# Mutations in a minibinder against a rhodanese domain-containing protein

The target was a rhodanese domain-containing protein from Lachnoclostridium sp. An14.

Target sequence: MITGDLLDRWLDQGVPLLLADLRSREEYESGHLRGAVNVPFEELFGAAGEWRDGAELSDGLRELSGALRSLPPGAPLVFYCGRGAKSMRACGRLCRLGWPVADLAGGLLYYRGKYL

Starting binder, the first reference: SRRYEEYYRAFERTDELIDRVLESGGKLSPEELEAIRREMSRIIERIRRQKSKEAKIVAEILAEYKKRLFG

Backbone model:
């Protein structure tokens, strides 16, 4: 869990990271954090967020894994959504699998930084 | 961790309550709205009792959501 202030500091400093917007395509196109890629939550885990350890990676997870490999080792994958619940769920599941994940606390609704 | 799971549940429940109000289209009774408001307040209070730096941030976010929903 990270705050918008910490995220802004990372982005200001050019910290290598992957920023993923878990909202719908329509919501993403209406406005999103600068530099964010859109991978709707349902494309990661399905509509109910059901996923088992050892299952084949979804297309969304494969895309994110590939993008992370192009960054320095340990570069964080930062999830955000509208209000923060889906990003916390995604972060919690992938953290158990050893992914370098963080979630933006409170999502876009709470975000007051300069990258929106 | 146990604390992260508690925060997730607080956000998830708050998200459900907000959606119930918004999806109602104004059709909830004053009693139903007050019950939702009280539940959001109880969630915030429960998080605040943890007294950690993270709990303070979470409680502030949830309190802002309650304020936006009810004024």
């Amino acid at each position: 869990m990270i705050t918008g202030d910490l995220l802004d500091r990372w982005l200001d400093q050019g910290v290598p990271l992957l920023l993923a917007d878990l909202r719908s395509r329509e919501e993403y196109e209406s406005g999103h954090l600068r530099g964010a890629v859109n991978v709707p939550f349902e494309e990661l885990f399905g509509a109910a967020g059901e996923w088992r350890d050892g299952a084949e990676l979804s297309d969304g997870l494969r895309e994110l894994s590939g993008a992370l490999r192009s960054l320095p080792p340990g570069a964080p994958l930062v999830f955000y959504c509208g209000r923060g619940a889906k990003s916390m769920r995604a972060c919690g599941r992938l953290c158990r699998l050893g992914w370098p994940v963080a979630d933006l606390a409170g999502g876009l609704l709470y975000y007051r930084g300069k990258y929106l | 961790s146990r604390r992260y799971e508690e925060y997730y549940r607080a956000f998830e429940r708050t998200d459900e309550l907000i959606d119930r109000v918004l999806e109602s289209g104004g059709k909830l009774s004053p009693e139903e709205l007050e019950a939702i408001r009280r539940e959001m307040s109880r969630i915030i209070e429960r998080i605040r009792r943890q007294k950690s730096k993270e709990a303070k941030i979470v409680a502030e976010i949830l309190a802002e959501y309650k304020k936006r929903l009810f004024g």

All structures and changes in binding were computed, and none was confirmed experimentally.

## 1. I18Q+D19W

The I18Q+D19W variant was predicted to bind far worse than the reference. In binder helix 1, Ile18 had rested against target Arg83, and Asp19 had formed a salt bridge with it. The variant could not be placed reliably, perhaps because it gave up both a nonpolar contact and a complementary charge.

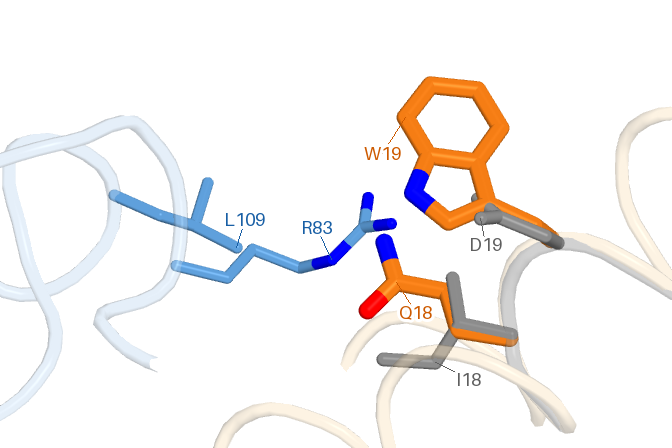
I18Q+D19W overlaid on the reference pose near target Arg83 and Leu109, with old side chains gray, new ones orange and target residues blue. Dashes in these pictures mark polar contacts in a single prediction; some don't hold up in repeat predictions, and the text doesn't count them.

## 2. F11W+D19E

F11W+D19E was a large computed setback for binding. Phe11, in binder helix 1, had lain against target Ala85 and Met88. No dependable pose emerged. Tryptophan may have been too bulky, or the longer glutamate may have misaligned the salt bridge to target Arg83.

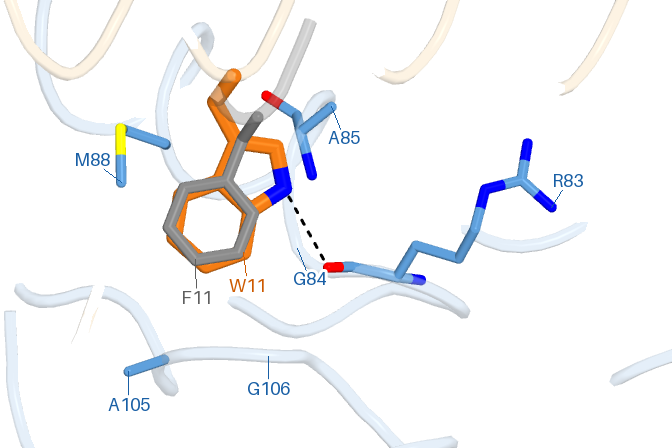
F11W near target Gly84, Ala85 and Met88.

## 3. Y8G

Here Y8G kept predicted binding about steady. Tyr8, in binder helix 1, had contacted target Met88 and Arg89, whereas glycine only grazed Met88. Binder Tyr4 also lost its hydrogen bond to the Met88 backbone. New contacts may have compensated: binder Tyr7 reached Met88, and binder Glu12 formed a salt bridge with Arg89. The reference was retained.

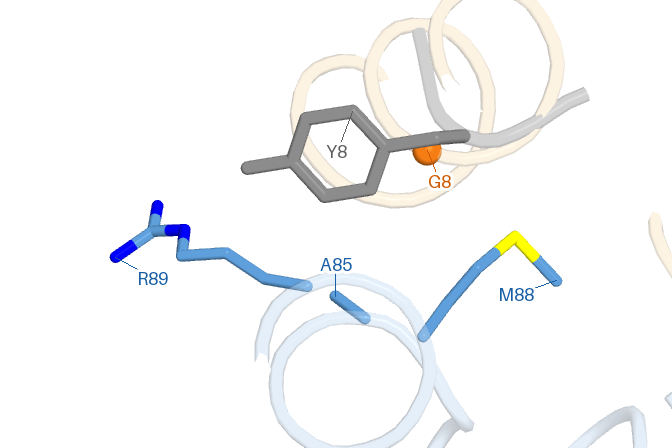
Y8G near target Ala85, Met88 and Arg89.

## 4. D15W

D15W pushed modelled binding sharply downward. Asp15, in binder helix 1, had supplied another salt bridge to target Arg83, and the tryptophan variant had no reliable placement. This single mutation suggested that the site needed a negative charge, a compact side chain, or both.

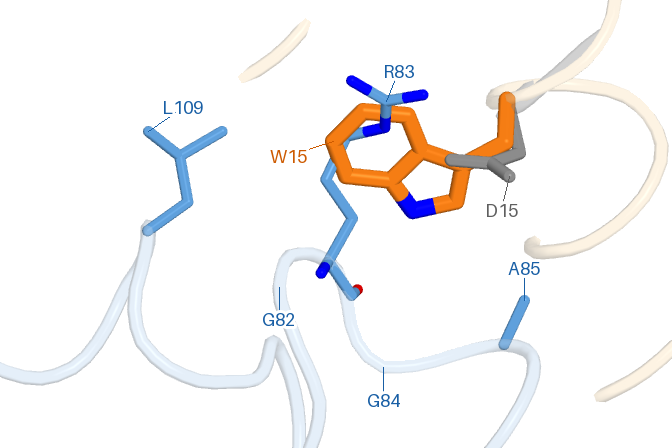
D15W overlaid on the reference pose near target Arg83, Gly84 and Ala85.

## 5. I18F

With I18F, predicted affinity stayed about where it was. Phenylalanine lay against target Arg83 as isoleucine had, suggesting that either nonpolar group could serve. Binder Glu12 gained a salt bridge to target Arg89, and binder Glu60 a hydrogen bond to target Tyr110. Hydrogen bonds from binder Tyr4 to target Asp103 and from binder Tyr65 to the target Gly106 backbone were lost. The mutation was not kept.

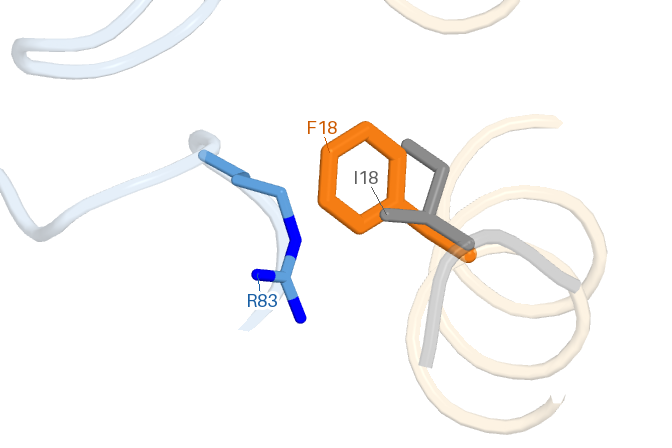
I18F beside target Arg83.

## 6. I61M+Y65N

After I61M+Y65N, the modelled interface was plausibly much less stable. In binder helix 3, Ile61 had sat against target Ala105, Gly106 and Tyr110. Tyr65 had contacted target Arg83 and Leu109 and hydrogen-bonded to the backbone of Arg83 and Gly106. Asparagine was probably too short to do the same, but without a trustworthy pose or separate mutations, neither change could be singled out.

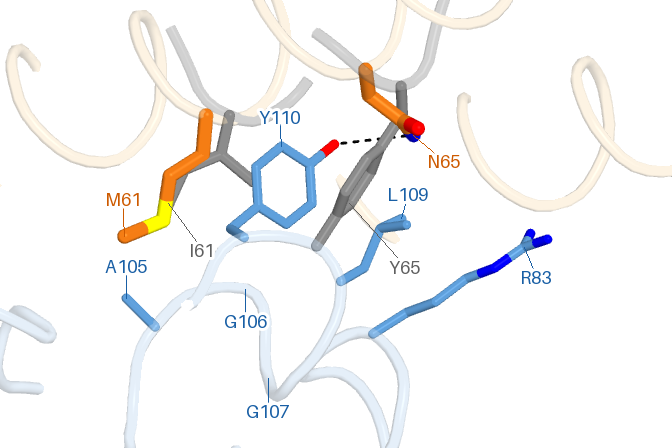
I61M+Y65N near target Arg83, Gly106, Leu109 and Tyr110.

## 7. Y8K+I61M

The Y8K+I61M variant performed far worse than the reference in the predictions. Its position on the target was unresolved. Since binder position 8 had tolerated glycine, suspicion fell on the flexible methionine replacing branched Ile61, although Lys8 might also have been repelled by target Arg89.

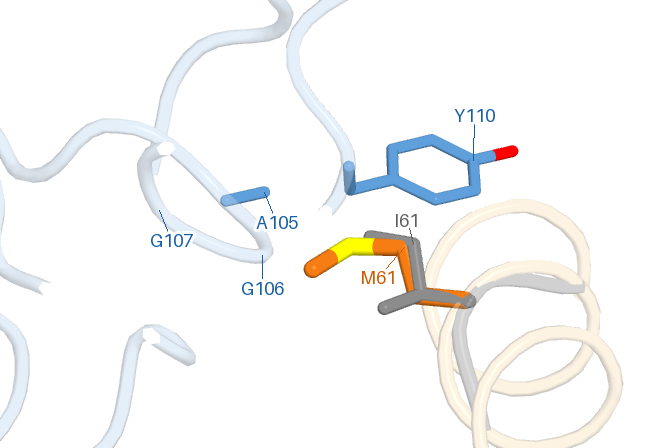
I61M overlaid on the reference pose near target Ala105, Gly106 and Tyr110.

## 8. D15F+I61M

D15F+I61M counted heavily against predicted binding. No convincing complex was obtained. As with D15W, an aromatic ring replaced an acidic partner of target Arg83, which might have sufficed to explain the loss. The contribution of I61M therefore remained uncertain.

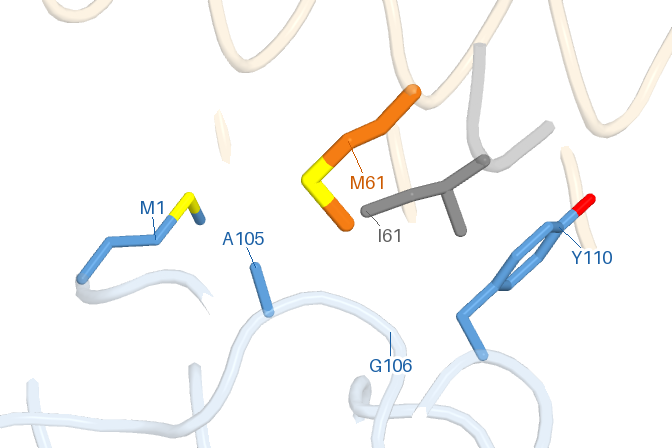
I61M near target Met1, Ala105, Gly106 and Tyr110.

## 9. I47F+E64D

Here I47F+E64D greatly raised predicted binding. In binder helix 3, Asp64 preserved the contact of Glu64 with target Tyr110 and added a salt bridge to target Arg112. Binder Tyr7 also gained contact with target Met88. Position 47, in binder helix 2, made no consistent target contact before or after.

The shorter acid may have presented its charge better to Arg112, but an indirect effect of Phe47 could not be excluded. This variant became the reference.

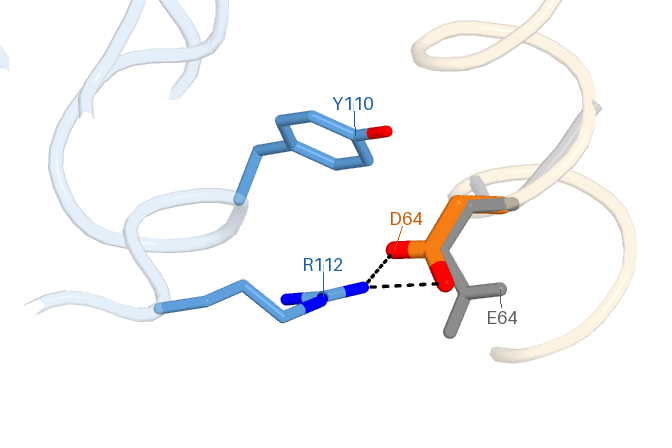
E64D near target Tyr110 and Arg112.

## 10. E12I+I61T

E12I+I61T drove computed binding steeply down. Glu12, in binder helix 1, had only brushed target Ala85 and Arg89, while Ile61 had been well engaged with target Ala105, Gly106 and Tyr110. The smaller, polar threonine thus seemed the likelier cause, though no credible pose was available to check this.

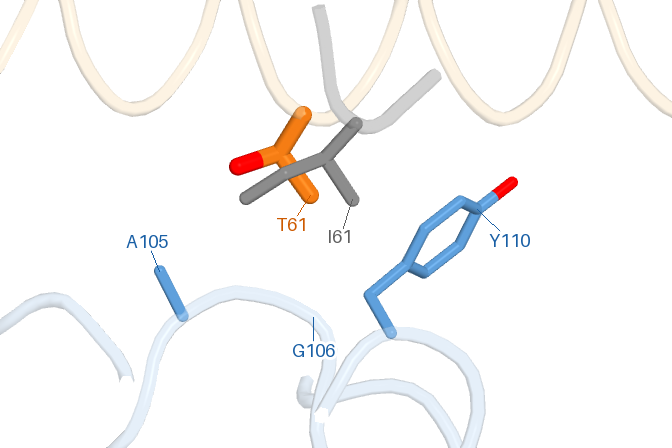
I61T near target Ala105, Gly106 and Tyr110.

## 11. Y4H+Y7H

With Y4H+Y7H, predicted affinity fell. In binder helix 1, His4 kept the contact and backbone hydrogen bond with target Met88 and touched target Gly92, but lacked the hydrogen bond from Tyr4 to target Asp103. His7 retained Met88 but lost target Met1, which binder Ile57 now contacted. The shorter reach of histidine may have mattered at either position.

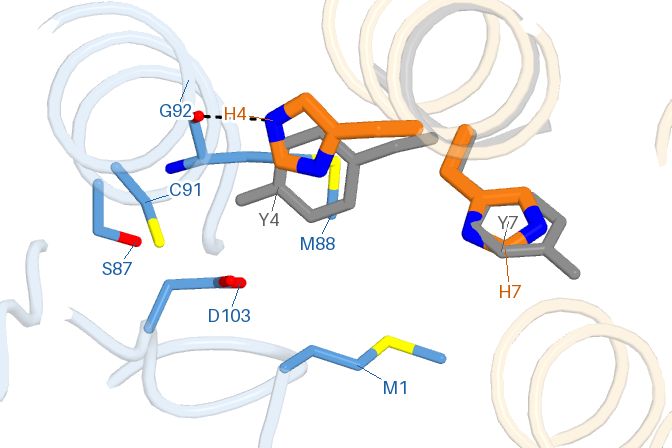
Y4H+Y7H near target Met1, Met88, Gly92 and Asp103.

## 12. E12R

After E12R, the modelled interface was plausibly more stable. Arg12 itself only skimmed target Ala85 and no longer touched target Arg89. Nearby, binder Tyr8 gained contact with Ala85, and binder Phe11 with target Gly84. The contacts of Arg12 did not explain the gain, though helix 1 may have settled more closely. The mutation joined I47F+E64D in the reference.

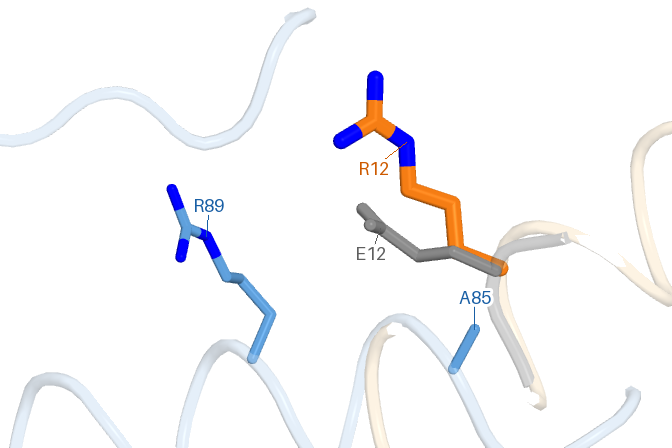
E12R near target Ala85 and Arg89.

## 13. F11Y+Y65D

The F11Y+Y65D variant was expected to bind far more weakly than the reference. It yielded no reliable pose. Tyrosine added a hydroxyl where binder Phe11 had fitted against target Gly84, Ala85 and Met88. Aspartate removed the ring and reach with which binder Tyr65 had bonded to the target backbone. Either change could have been responsible.

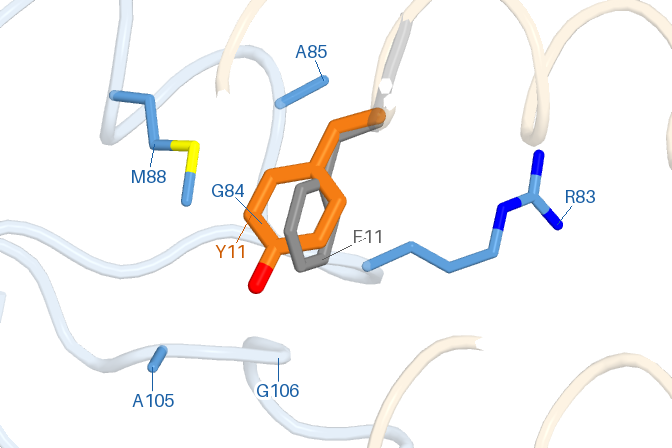
F11Y overlaid on the reference pose near target Gly84, Ala85 and Met88.

## 14. Y4S+I61L

Y4S+I61L was judged a major loss for predicted binding. Binder Tyr4 had lain across target Met88, Cys91, Gly92 and Asp103, hydrogen-bonding to the last. Serine was probably too small to span this patch, while leucine altered the branching at binder position 61. The pose was uncertain, and the two effects were inseparable.

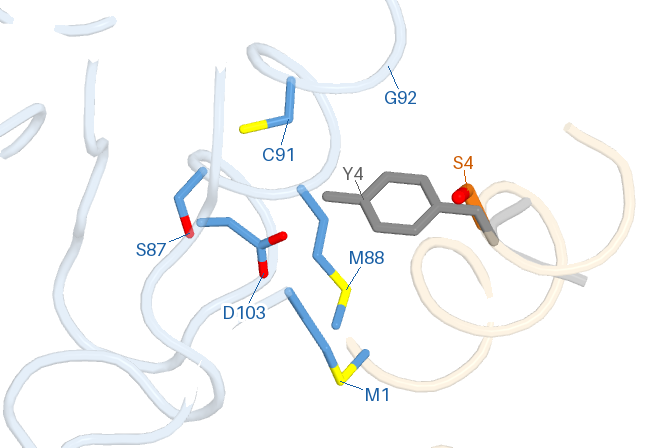
Y4S overlaid on the reference pose near target Met88, Cys91, Gly92 and Asp103.

## 15. F11S

Here F11S lowered computed binding severely. Serine removed the binder ring that had covered target Gly84, Ala85 and Met88, and no dependable complex remained. This isolated change pointed to a need for nonpolar bulk. The paired results with tryptophan and tyrosine hinted that size and polarity were also limited.

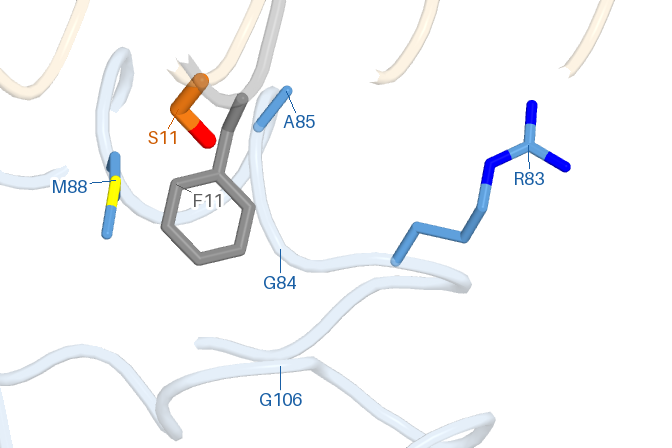
F11S overlaid on the reference pose near target Gly84, Ala85 and Met88.

## 16. Y8F

Y8F moved predicted binding essentially nowhere. Binder Phe8 contacted target Ala85, Met88 and Arg89 just as tyrosine had, suggesting that the hydroxyl was dispensable. Binder Tyr4 regained a hydrogen bond to the Met88 backbone, while binder Phe11 lost contact with target Gly84. The reference was unchanged.

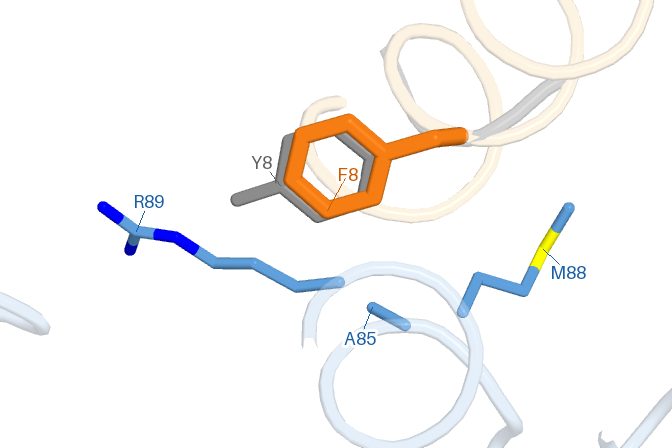
Y8F near target Ala85, Met88 and Arg89.

## Final design and target preferences

The best design carried E12R+I47F+E64D. It had a confidently modelled interface and was predicted to bind far better than the starting binder.

Final sequence: SRRYEEYYRAFRRTDELIDRVLESGGKLSPEELEAIRREMSRIIERFRRQKSKEAKIVAEILADYKKRLFG

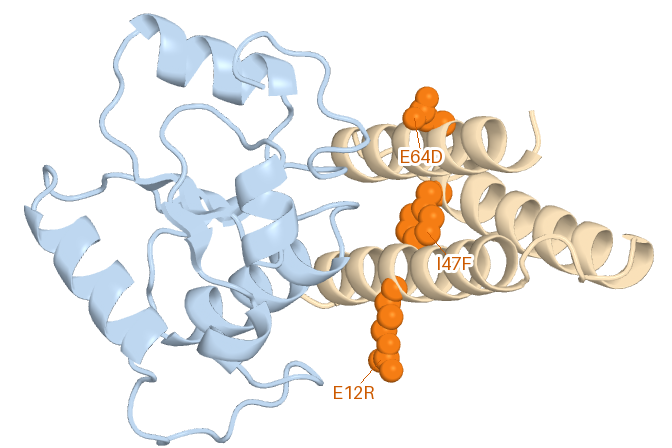
The final complex, with the target pale blue, the binder pale orange and side chains differing from the start as orange spheres.

On binder helix 1, the predictions favored phenylalanine at position 11 against target Gly84, Ala85 and Met88, and aspartate at 15 facing target Arg83. Single mutations supported both. Paired mutations suggested keeping Asp19 as another partner for Arg83, and Tyr4 and Tyr7 around target Met88, with Tyr4 reaching target Asp103. Position 18 accepted isoleucine or phenylalanine, position 8 tolerated glycine or phenylalanine, and arginine was preferred to glutamate at 12.

On binder helix 3, the predictions favored Ile61 against target Ala105, Gly106 and Tyr110, Tyr65 reaching the target backbone at Arg83 and Gly106, and Asp64 beside target Arg112, alongside Phe47 in helix 2. All of this evidence came from paired mutations.

The computed results argued against replacing the acids around target Arg83 with aromatic residues, shrinking the rings at binder positions 4, 11 and 65, or assuming that another nonpolar residue could stand in for binder Phe11 or Ile61.